# Side-chain edits to a nanobody against a Sporocytophaga DUF493 protein

The chemical problem at this site was to cover exposed hydrophobic side chains while accommodating the lysines and arginine beside them. The target was a DUF493 domain-containing protein from Sporocytophaga, possibly a single domain of it, and the binder was a 124-residue nanobody. All structures and binding effects here came from computation, not measurement.

Target sequence: MEDKKFKGLQERLEKLSWPSIYMFKFIVPTEKEKELVDIFEGRITEKKYSQKGNYVSVTSTFAVESGDSVLHYYKEASKIEGVVAL

Starting binder: QVQLQESGGGLVQPGGSLRLSCAASGRTSSLAILGWFRQAPGKGREFVASIINRLDFTDYTDSVKGRFTISRDNAKNTMYLQMNNLKPEDTATYYCARAEISGFNVFRGDYDHWGQGTQVTVSS

Here is the predicted structure of the unmutated complex.
């Protein structure tokens, strides 16, 4: 079931007040950086490359209207091969 | 399961150095975040440093940047914290911790395994 891998996130989001400033942080292989950045439409607040340059950590922090909107971003990011959510 | 054991703590004068080790045993997946936390008497546990294995991303709390270095030896399943230029405010019990990053998890705040701690005392 696809929804089981997001259950813990969903429960956490239900305990927050909305709208809220939410920090998204993901790591992808460097060649996947554009796919990740495009999900956030350039709203990137921080990027950090691994020491060998094979991976990039991307942070996007902005006001989000609901937990469902947050979940949407996680679901879109999860389609990227090699993605890690922090 | 996974067990973590810290070592390398002790008594040191201000300006001194110590190297902490965190040995892991059991099932250690290829992708995890490994962290050092510390707790002084009467205070909450605070983040010190972390490393994501296999990816070599590191992070540090501001008060230790430039003085502490986290690293790993993959062959020994061991994480290290090199602590230089130690100050009295670094006095604490230091804990290592591990969180498995498997598939798509929201990591924040979810360390799965903790060591028992090692004491670091910085005193003149």
């Amino acid at each position: 079931m696809e929804d089981k891998k997001f259950k813990g996130l969903q429960e956490r989001l239900e305990k927050l007040s909305w709208p809220s400033i939410y920090m998204f942080k993901f790591i992808v292989p460097t060649e996947k950086e554009k796919e990740l950045v495009d999900i956030f439409e350039g709203r990137i607040t921080e990027k950090k490359y691994s020491q060998k340059g094979n991976y990039v950590s991307v942070t996007s922090t902005f006001a989000v209207e609901s937990g469902d909107s947050v979940l949407h971003y996680y679901k879109e990011a999860s389609k990227i091969e090699g993605v890690v959510a922090l | 399961q996974v067990q973590l054991q810290e070592s390398g703590g002790g008594l040191v004068q201000p300006g001194g150095s110590l190297r902490l080790s965190c040995a892991a045993s059991g099932r250690t997946s290829s992708l995890a975040i490994l962290g050092w936390f510390r707790q002084a008497p009467g205070k909450g546990r605070e983040f010190v440093a972390s490393i994501i294995n296999r990816l070599d991303f590191t992070d540090y709390t501001d008060s230790v940047k430039g003085r502490f270095t986290i690293s790993r030896d993959n062959a020994k399943n061991t994480m290290y914290l090199q602590m230089n230029n130690l100050k009295p405010e670094d006095t604490a019990t230091y804990y290592c911790a591990r969180a498995e990053i498997s598939g798509f998890n929201v990591f924040r705040g979810d360390y799965d395994h903790w060591g028992q701690g090692t004491q670091v005392t910085v005193s003149s």

Numbering is sequential along each chain, with no antibody scheme. Edited residues are always the binder's, and the target's are marked as such. Initially, the binder's CDR2 loop lay against strands carrying target Ile27 and Tyr55. CDR3 met the target's helices and C-terminal tail, with binder Asp110 forming a salt bridge to target Arg12.

## Gly103 to Pro and Val106 to Pro

The predicted outcome of these CDR3 edits for engagement of the target was a large improvement. Gly103 had only grazed target Val83, whereas proline rested against it. Val106 had met target Tyr74; Pro106 also reached target Leu9, Ala85 and Leu86, and its backbone hydrogen-bonded to target Arg12.

Nearby, binder Ser102 gained a backbone hydrogen bond with target Ala85, and binder Phe104 traded target Val83 and Ala85 for Lys5. Binder Arg108 ended up near the like charge of target Arg12. Proline restricts the backbone and adds a nonpolar ring, so the pair may have held the loop in a complementary shape. Both edits were carried forward.

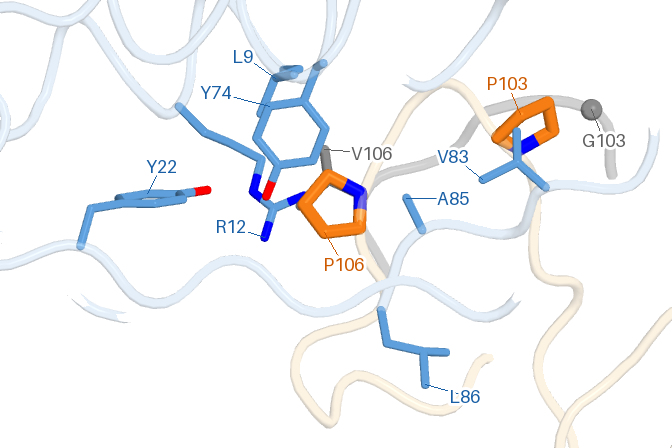
Gly103 to Pro and Val106 to Pro near target Leu9, Tyr74 and Val83, with old side chains gray, new ones orange and target residues blue. Throughout, dashed lines are the polar contacts of just the one model drawn; a bond that most other predictions lack is treated as absent in the text.

## Ile101 to Leu and Arg108 to Trp

At first pass, this CDR3 pair seemed to help predicted binding. Leu101 kept isoleucine's contact with target Val84 and added Leu86. Arg108 had hydrogen-bonded to target Tyr22 and the Met23 backbone, but sat beside the positive target Arg12. Tryptophan gave up those bonds and lay against target Arg12 and Tyr22. Relief of charge repulsion and better nonpolar coverage could each have contributed. Both edits were kept.

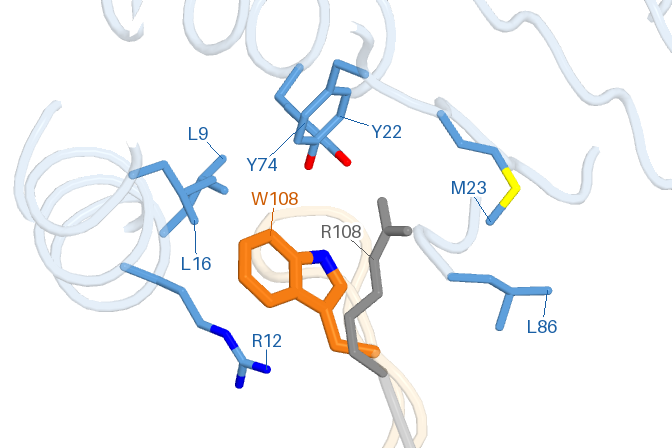
Arg108 to Trp near target Arg12, Tyr22 and Met23.

## Ile52 to Thr and Ser102 to Val

Against the target, this variant was predicted to fall far behind the best design so far, and it had no reliable placement. Ile52 in CDR2 had only brushed target Ile27, while Ser102 had bonded to target Ala85 through its backbone, which valine could also do. The contacts did not explain so large a loss.

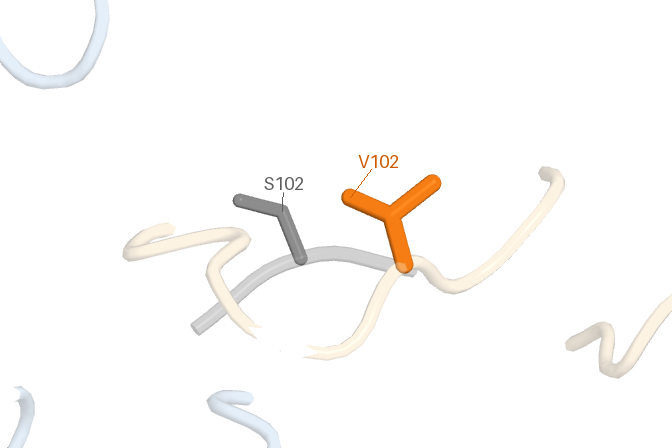
Ser102 to Val, with no target residue close enough to draw.

## Phe57 to Leu, Phe104 to Leu and Phe107 to Tyr

The predicted outcome of these edits was a large loss, with no dependable bound arrangement. Phe57 in CDR2 had covered target Ile27, Lys48, Tyr49, Ser50, Val56 and Ser57. In CDR3, Phe104 had met target Lys5, Phe6 and Ser78, and Phe107 had met target Leu86. Leucine is hydrophobic but lacks a broad, flat face, which may have mattered at either position; the hydroxyl added at 107 was another possible cause.

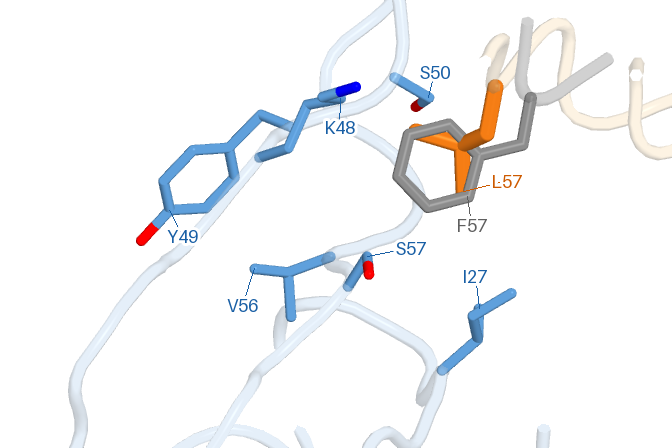
Phe57 to Leu among target Ile27, Lys48 and Ser50.

## Phe57 to Gln and Pro106 to Leu

These edits appeared to hurt predicted binding badly and left the complex undefined. Glutamine put a flexible, polar amide where the ring had covered target Ile27 and the neighboring strands. Leucine removed the backbone constraint of Pro106, which had touched target Leu9 and Tyr74. Either could have unsettled the interface.

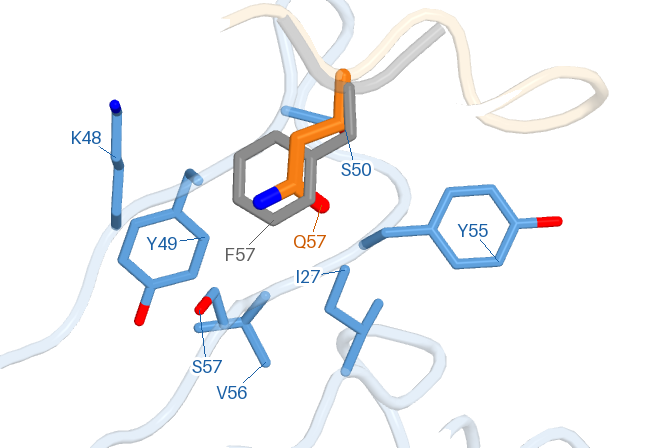
Phe57 to Gln laid onto the earlier design's pose, near target Ile27 and Tyr55.

## Leu55 to Pro, Phe57 to Ile and Trp108 to Arg

This variant was a large predicted regression from the best design so far. In CDR2, Pro55 kept target Tyr55 but lost Ile27, and Ile57 retained only target Ile27 and Ser50. Arg108 scarcely reached target Arg12 and Tyr22, where tryptophan had rested. Thinner coverage by both loops probably outweighed new contacts from binder Ile52 to target Ile27 and binder Asn105 to target Arg12.

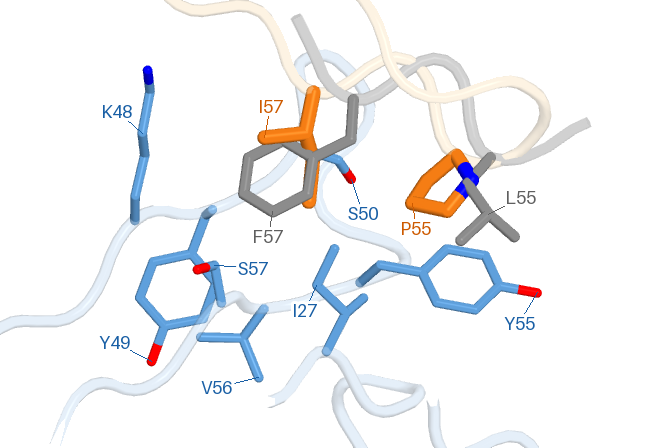
Leu55 to Pro and Phe57 to Ile near target Ile27, Ser50 and Tyr55.

## Leu55 to Arg, Ser102 to Thr and Phe107 to Leu

The computed outcome for engagement of the target was essentially no change. Arg55 lost leucine's contact with target Ile27 but stayed against target Tyr55 and hydrogen-bonded to it. Thr102 preserved the backbone bond with target Ala85, and Leu107 still met target Leu86. Binder Asp56 gained a backbone bond with target Gln51, and binder Trp108 reached target Leu16. The replacements apparently covered their predecessors' roles, but none was carried forward.

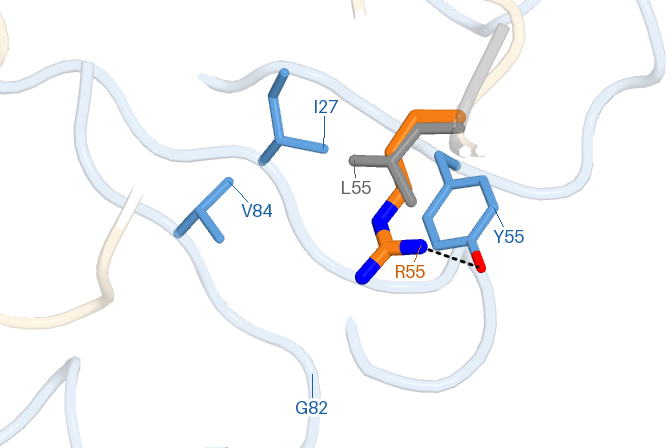
Leu55 to Arg near target Ile27, Tyr55 and Gly82.

## Phe57 to Tyr, Thr58 to Asp and Ser102 to Arg

This combination seemed to hurt predicted binding greatly. Tyr57 kept target Ile27, Ser50 and Ser57 but lost Lys48, Tyr49 and Val56, perhaps because its hydroxyl displaced the ring. Thr58 in CDR2 had skimmed target Lys48 and Gln51; aspartate skimmed only the latter. Arg102 lost the bond to target Ala85 and found no steady partner, and binder Leu31 left target Val84.

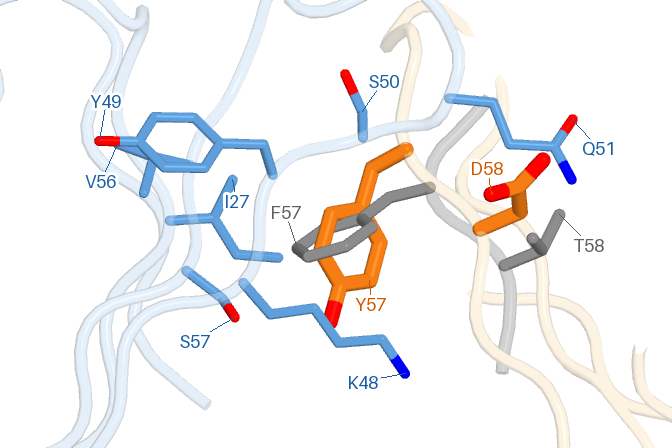
Phe57 to Tyr and Thr58 to Asp near target Ile27, Lys48 and Gln51.

## Phe57 to Tyr and Phe104 to Lys

Here the prediction was a steep regression from the best design so far, without a settled pose. Tyr57 again added a hydroxyl to the ring over the target's strands. Lys104 replaced an aromatic contact with target Phe6 by a positive charge near target Lys5, a plausible source of repulsion.

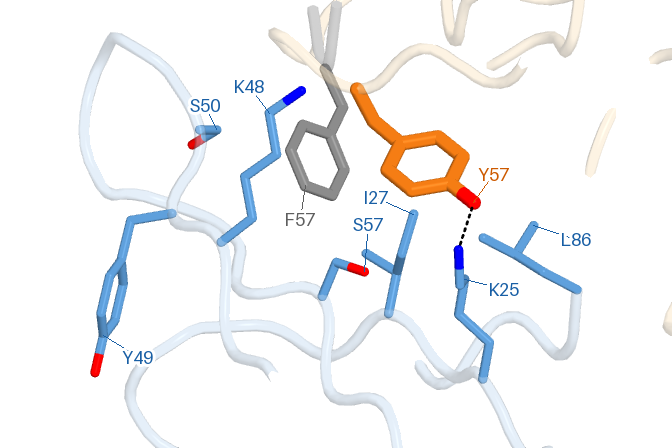
Phe57 to Tyr near target Lys25, Ile27 and Lys48.

## Leu101 to Phe, Ser102 to Ile and Phe104 to Leu

The modelled outcome of these CDR3 edits was a large loss, and the binder could not be placed with confidence. Phe101 added bulk where leucine had met target Val84 and Leu86, Ile102 enlarged the residue bonded to target Ala85, and Leu104 removed the ring beside target Phe6. Crowding along the tail or poorer coverage of the helices could have been responsible.

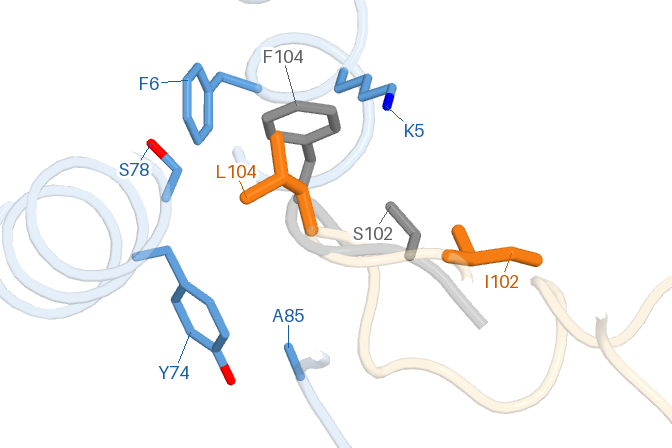
Ser102 to Ile and Phe104 to Leu near target Lys5, Phe6 and Ala85.

## Ser102 to Val and Phe104 to Glu

This pair seemed to hurt predicted binding severely, leaving no trustworthy pose. Glutamate might have paired with target Lys5, but it offered little to target Phe6. Valine resembles the tolerated threonine in shape, so any harm at 102, beside target Ala85, more likely came from losing the hydroxyl than from branching.

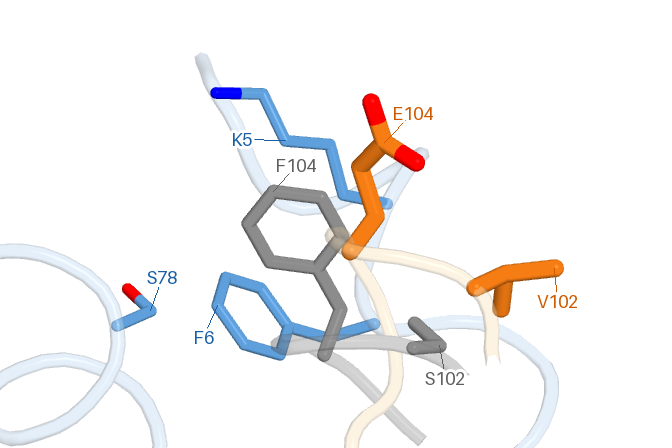
Ser102 to Val and Phe104 to Glu laid onto the earlier design's pose, near target Lys5, Phe6 and Ser78.

## Pro103 to Ile and Asp110 to His

This variant was predicted to be about level with the best design so far. Ile103 kept target Val83 and added Phe26 and Ser78, while binder Phe104 lost target Ser78. His110 gave up the salt bridge to target Arg12, which instead hydrogen-bonded to binder Asn105 and the Pro106 backbone. Gains and losses may have balanced, and neither edit was kept.

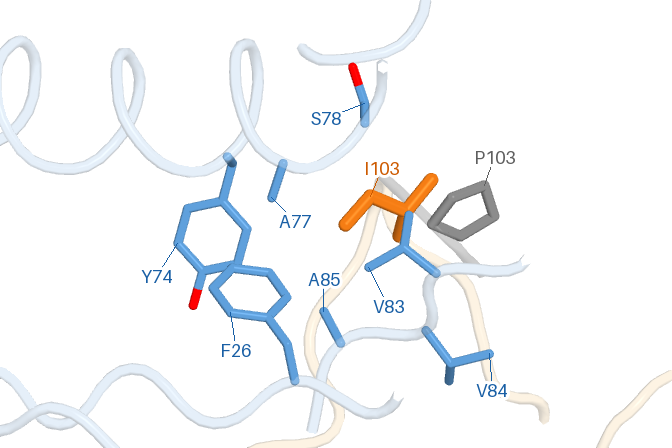
Pro103 to Ile near target Phe26, Ser78 and Val83.

## Phe57 to Gln and Leu101 to Tyr

The predicted outcome for engagement was a large loss, with the binder's position unresolved. Gln57 again removed the ring from target Ile27 and its neighbors, while Tyr101 brought a larger, partly polar group to target Val84 and Leu86. Both plausibly matched these nonpolar side chains less well.

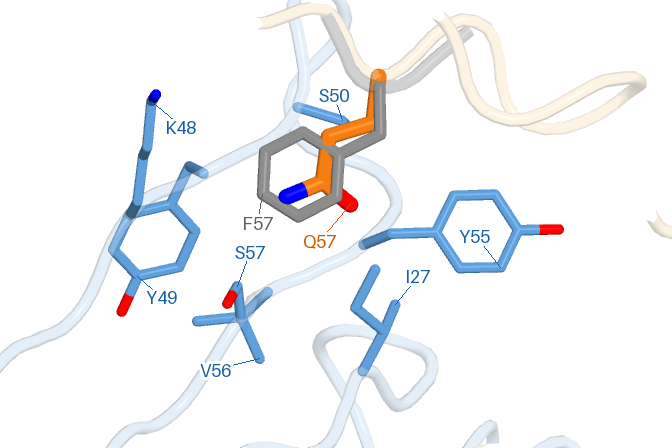
Phe57 to Gln laid onto the earlier design's pose, near target Ile27, Lys48 and Val56.

## Phe57 to Ile, Phe107 to His and Asp110 to Asn

These edits seemed to hurt predicted binding. Ile57 touched target Ile27, Ser50, Tyr55 and Ser57 but lost Lys48, Tyr49 and Val56. His107 still met target Leu86. Asn110 lost the salt bridge, although target Arg12 gained hydrogen bonds to binder Asn105 and Pro106. Reduced strand coverage was a likely contributor, though it was not isolated.

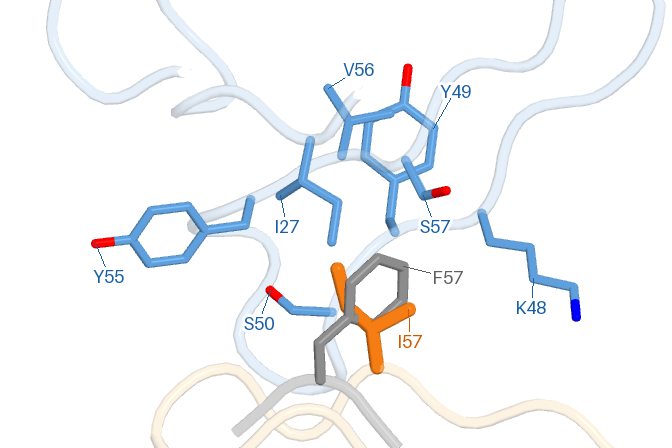
Phe57 to Ile near target Ile27, Ser50 and Tyr55.

## Leu31 to Ile, Leu55 to Arg and Asp110 to Asn

This variant was a predicted improvement on the best design so far. Ile31 in CDR1 kept leucine's contact with target Val84. Arg55 retained target Ile27 and Tyr55 while adding hydrogen bonds to that tyrosine and the target Gly82 backbone. Asn110 gave up the salt bridge to target Arg12, which bonded to the binder's Pro106 backbone.

Arginine's long nonpolar stem and polar tip plausibly suited this mixed surface. However, it had also appeared in a neutral variant, without the target Ile27 and Gly82 contacts, so the credit belonged to the combination. All three edits were kept.

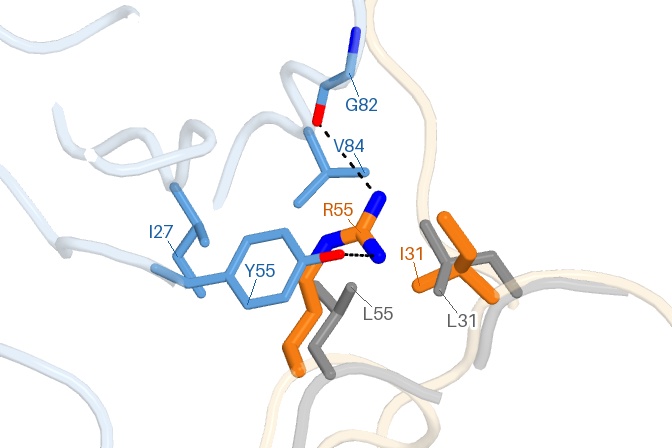
Leu31 to Ile and Leu55 to Arg near target Tyr55, Gly82 and Val84.

## Ser102 to Ile and Phe104 to Tyr

The computed outcome of this pair was a large loss, with no credible pose. Tyrosine preserved the ring that had met target Lys5, Phe6 and Ser78, but added a hydroxyl that may have lacked room. Alternatively, Ile102 may have disturbed the backbone pairing with target Ala85.

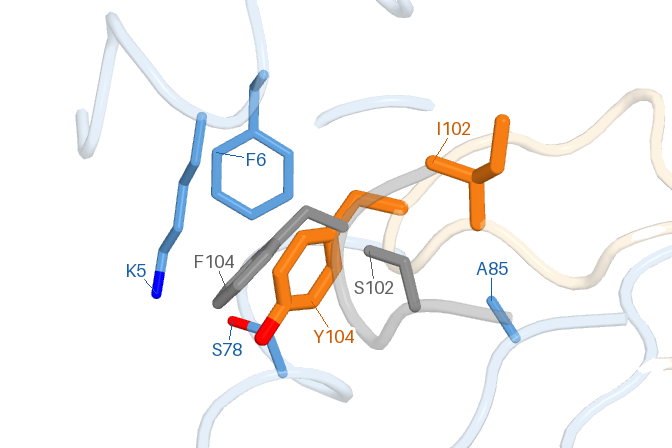
Ser102 to Ile and Phe104 to Tyr near target Phe6, Ser78 and Ala85.

## Thr58 to Ile and Asn110 to Glu

These edits seemed neutral for predicted binding and were not kept. Ile58 lost threonine's backbone hydrogen bond to target Lys48 and only grazed target Gln51. Glu110 restored a salt bridge with target Arg12, but binder Pro106 lost its bond to that arginine, and binder Trp108 traded target Leu13 for Leu9. The bridge may simply have offset the lost bonds.

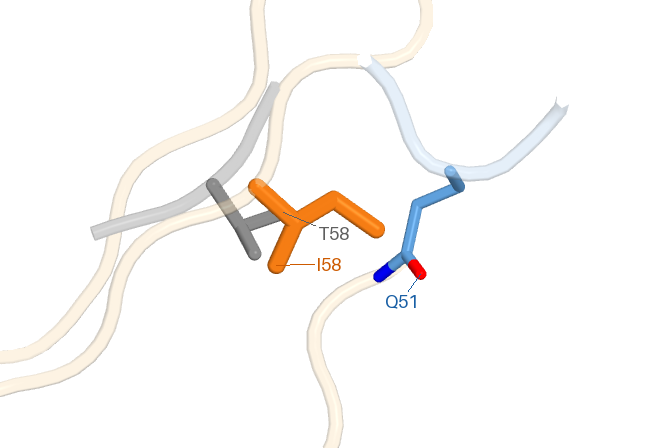
Thr58 to Ile near target Gln51.

## Asp56 to Tyr, Phe104 to Gly and Phe107 to Glu

This variant was predicted to regress sharply from the best design so far, and its placement was uncertain. Tyr56 enlarged a CDR2 residue that had touched target Gln51. Gly104 removed the side chain facing target Phe6. Glu107 put a charge where phenylalanine had met target Leu86 and made a backbone bond with target Ala85. Losing both rings probably cost substantial nonpolar contact.

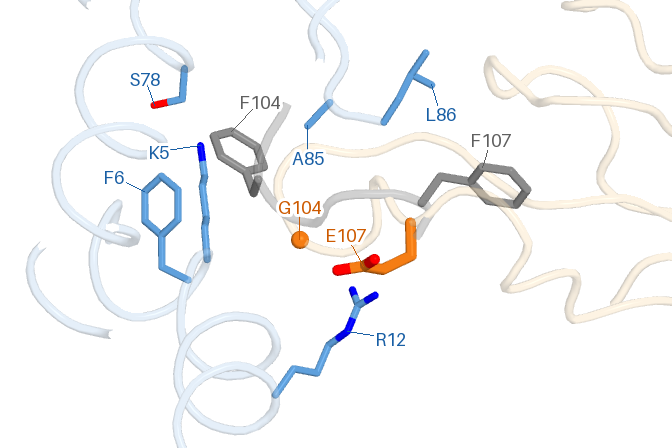
Phe104 to Gly and Phe107 to Glu laid onto the earlier design's pose, near target Phe6, Ala85 and Leu86.

## The resulting design and what the target favored

The best design overall carried Leu31 to Ile, Leu55 to Arg, Ile101 to Leu, Gly103 to Pro, Val106 to Pro, Arg108 to Trp and Asp110 to Asn. It was predicted to bind far better than the start, with a confidently modelled interface.

Final binder: QVQLQESGGGLVQPGGSLRLSCAASGRTSSIAILGWFRQAPGKGREFVASIINRRDFTDYTDSVKGRFTISRDNAKNTMYLQMNNLKPEDTATYYCARAELSPFNPFWGNYDHWGQGTQVTVSS

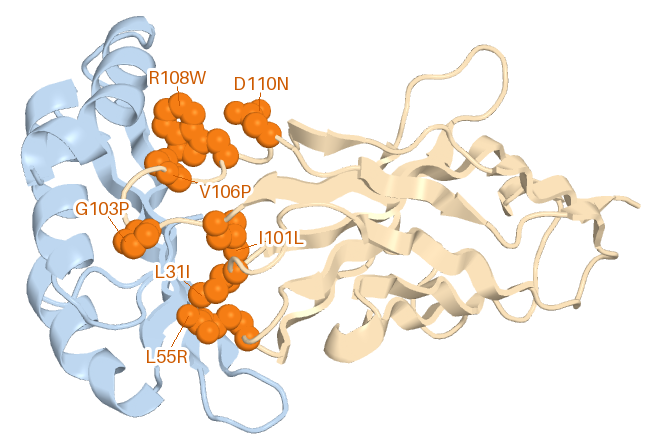
The final complex, with the target pale blue, the binder pale orange and side chains that differ from the start as orange spheres.

The predictions favored phenylalanine at binder position 57, across the target's strands, and at 104, against its helices. Every variant replacing either lost ground, even with tyrosine, although neither was ever edited alone. Along the target's tail, they favored aliphatic side chains at binder 31 and 101, a small hydroxyl-bearing residue at 102 bonding through its backbone to target Ala85, and a hydrophobe at 107. Prolines at 103 and 106 came with a large gain, though isoleucine was tolerated at 103.

Where the surface mixed polar and nonpolar groups, the predictions favored binder Trp108 against target Arg12 and Tyr22, and Arg55 beside target Tyr55 and Gly82. A salt bridge from binder 110 appeared dispensable. Besides replacing Phe57 or Phe104, the choices to avoid, all judged from combined edits, were larger aromatics at 101, valine, isoleucine or arginine at 102, and a positive charge at 108 beside target Arg12.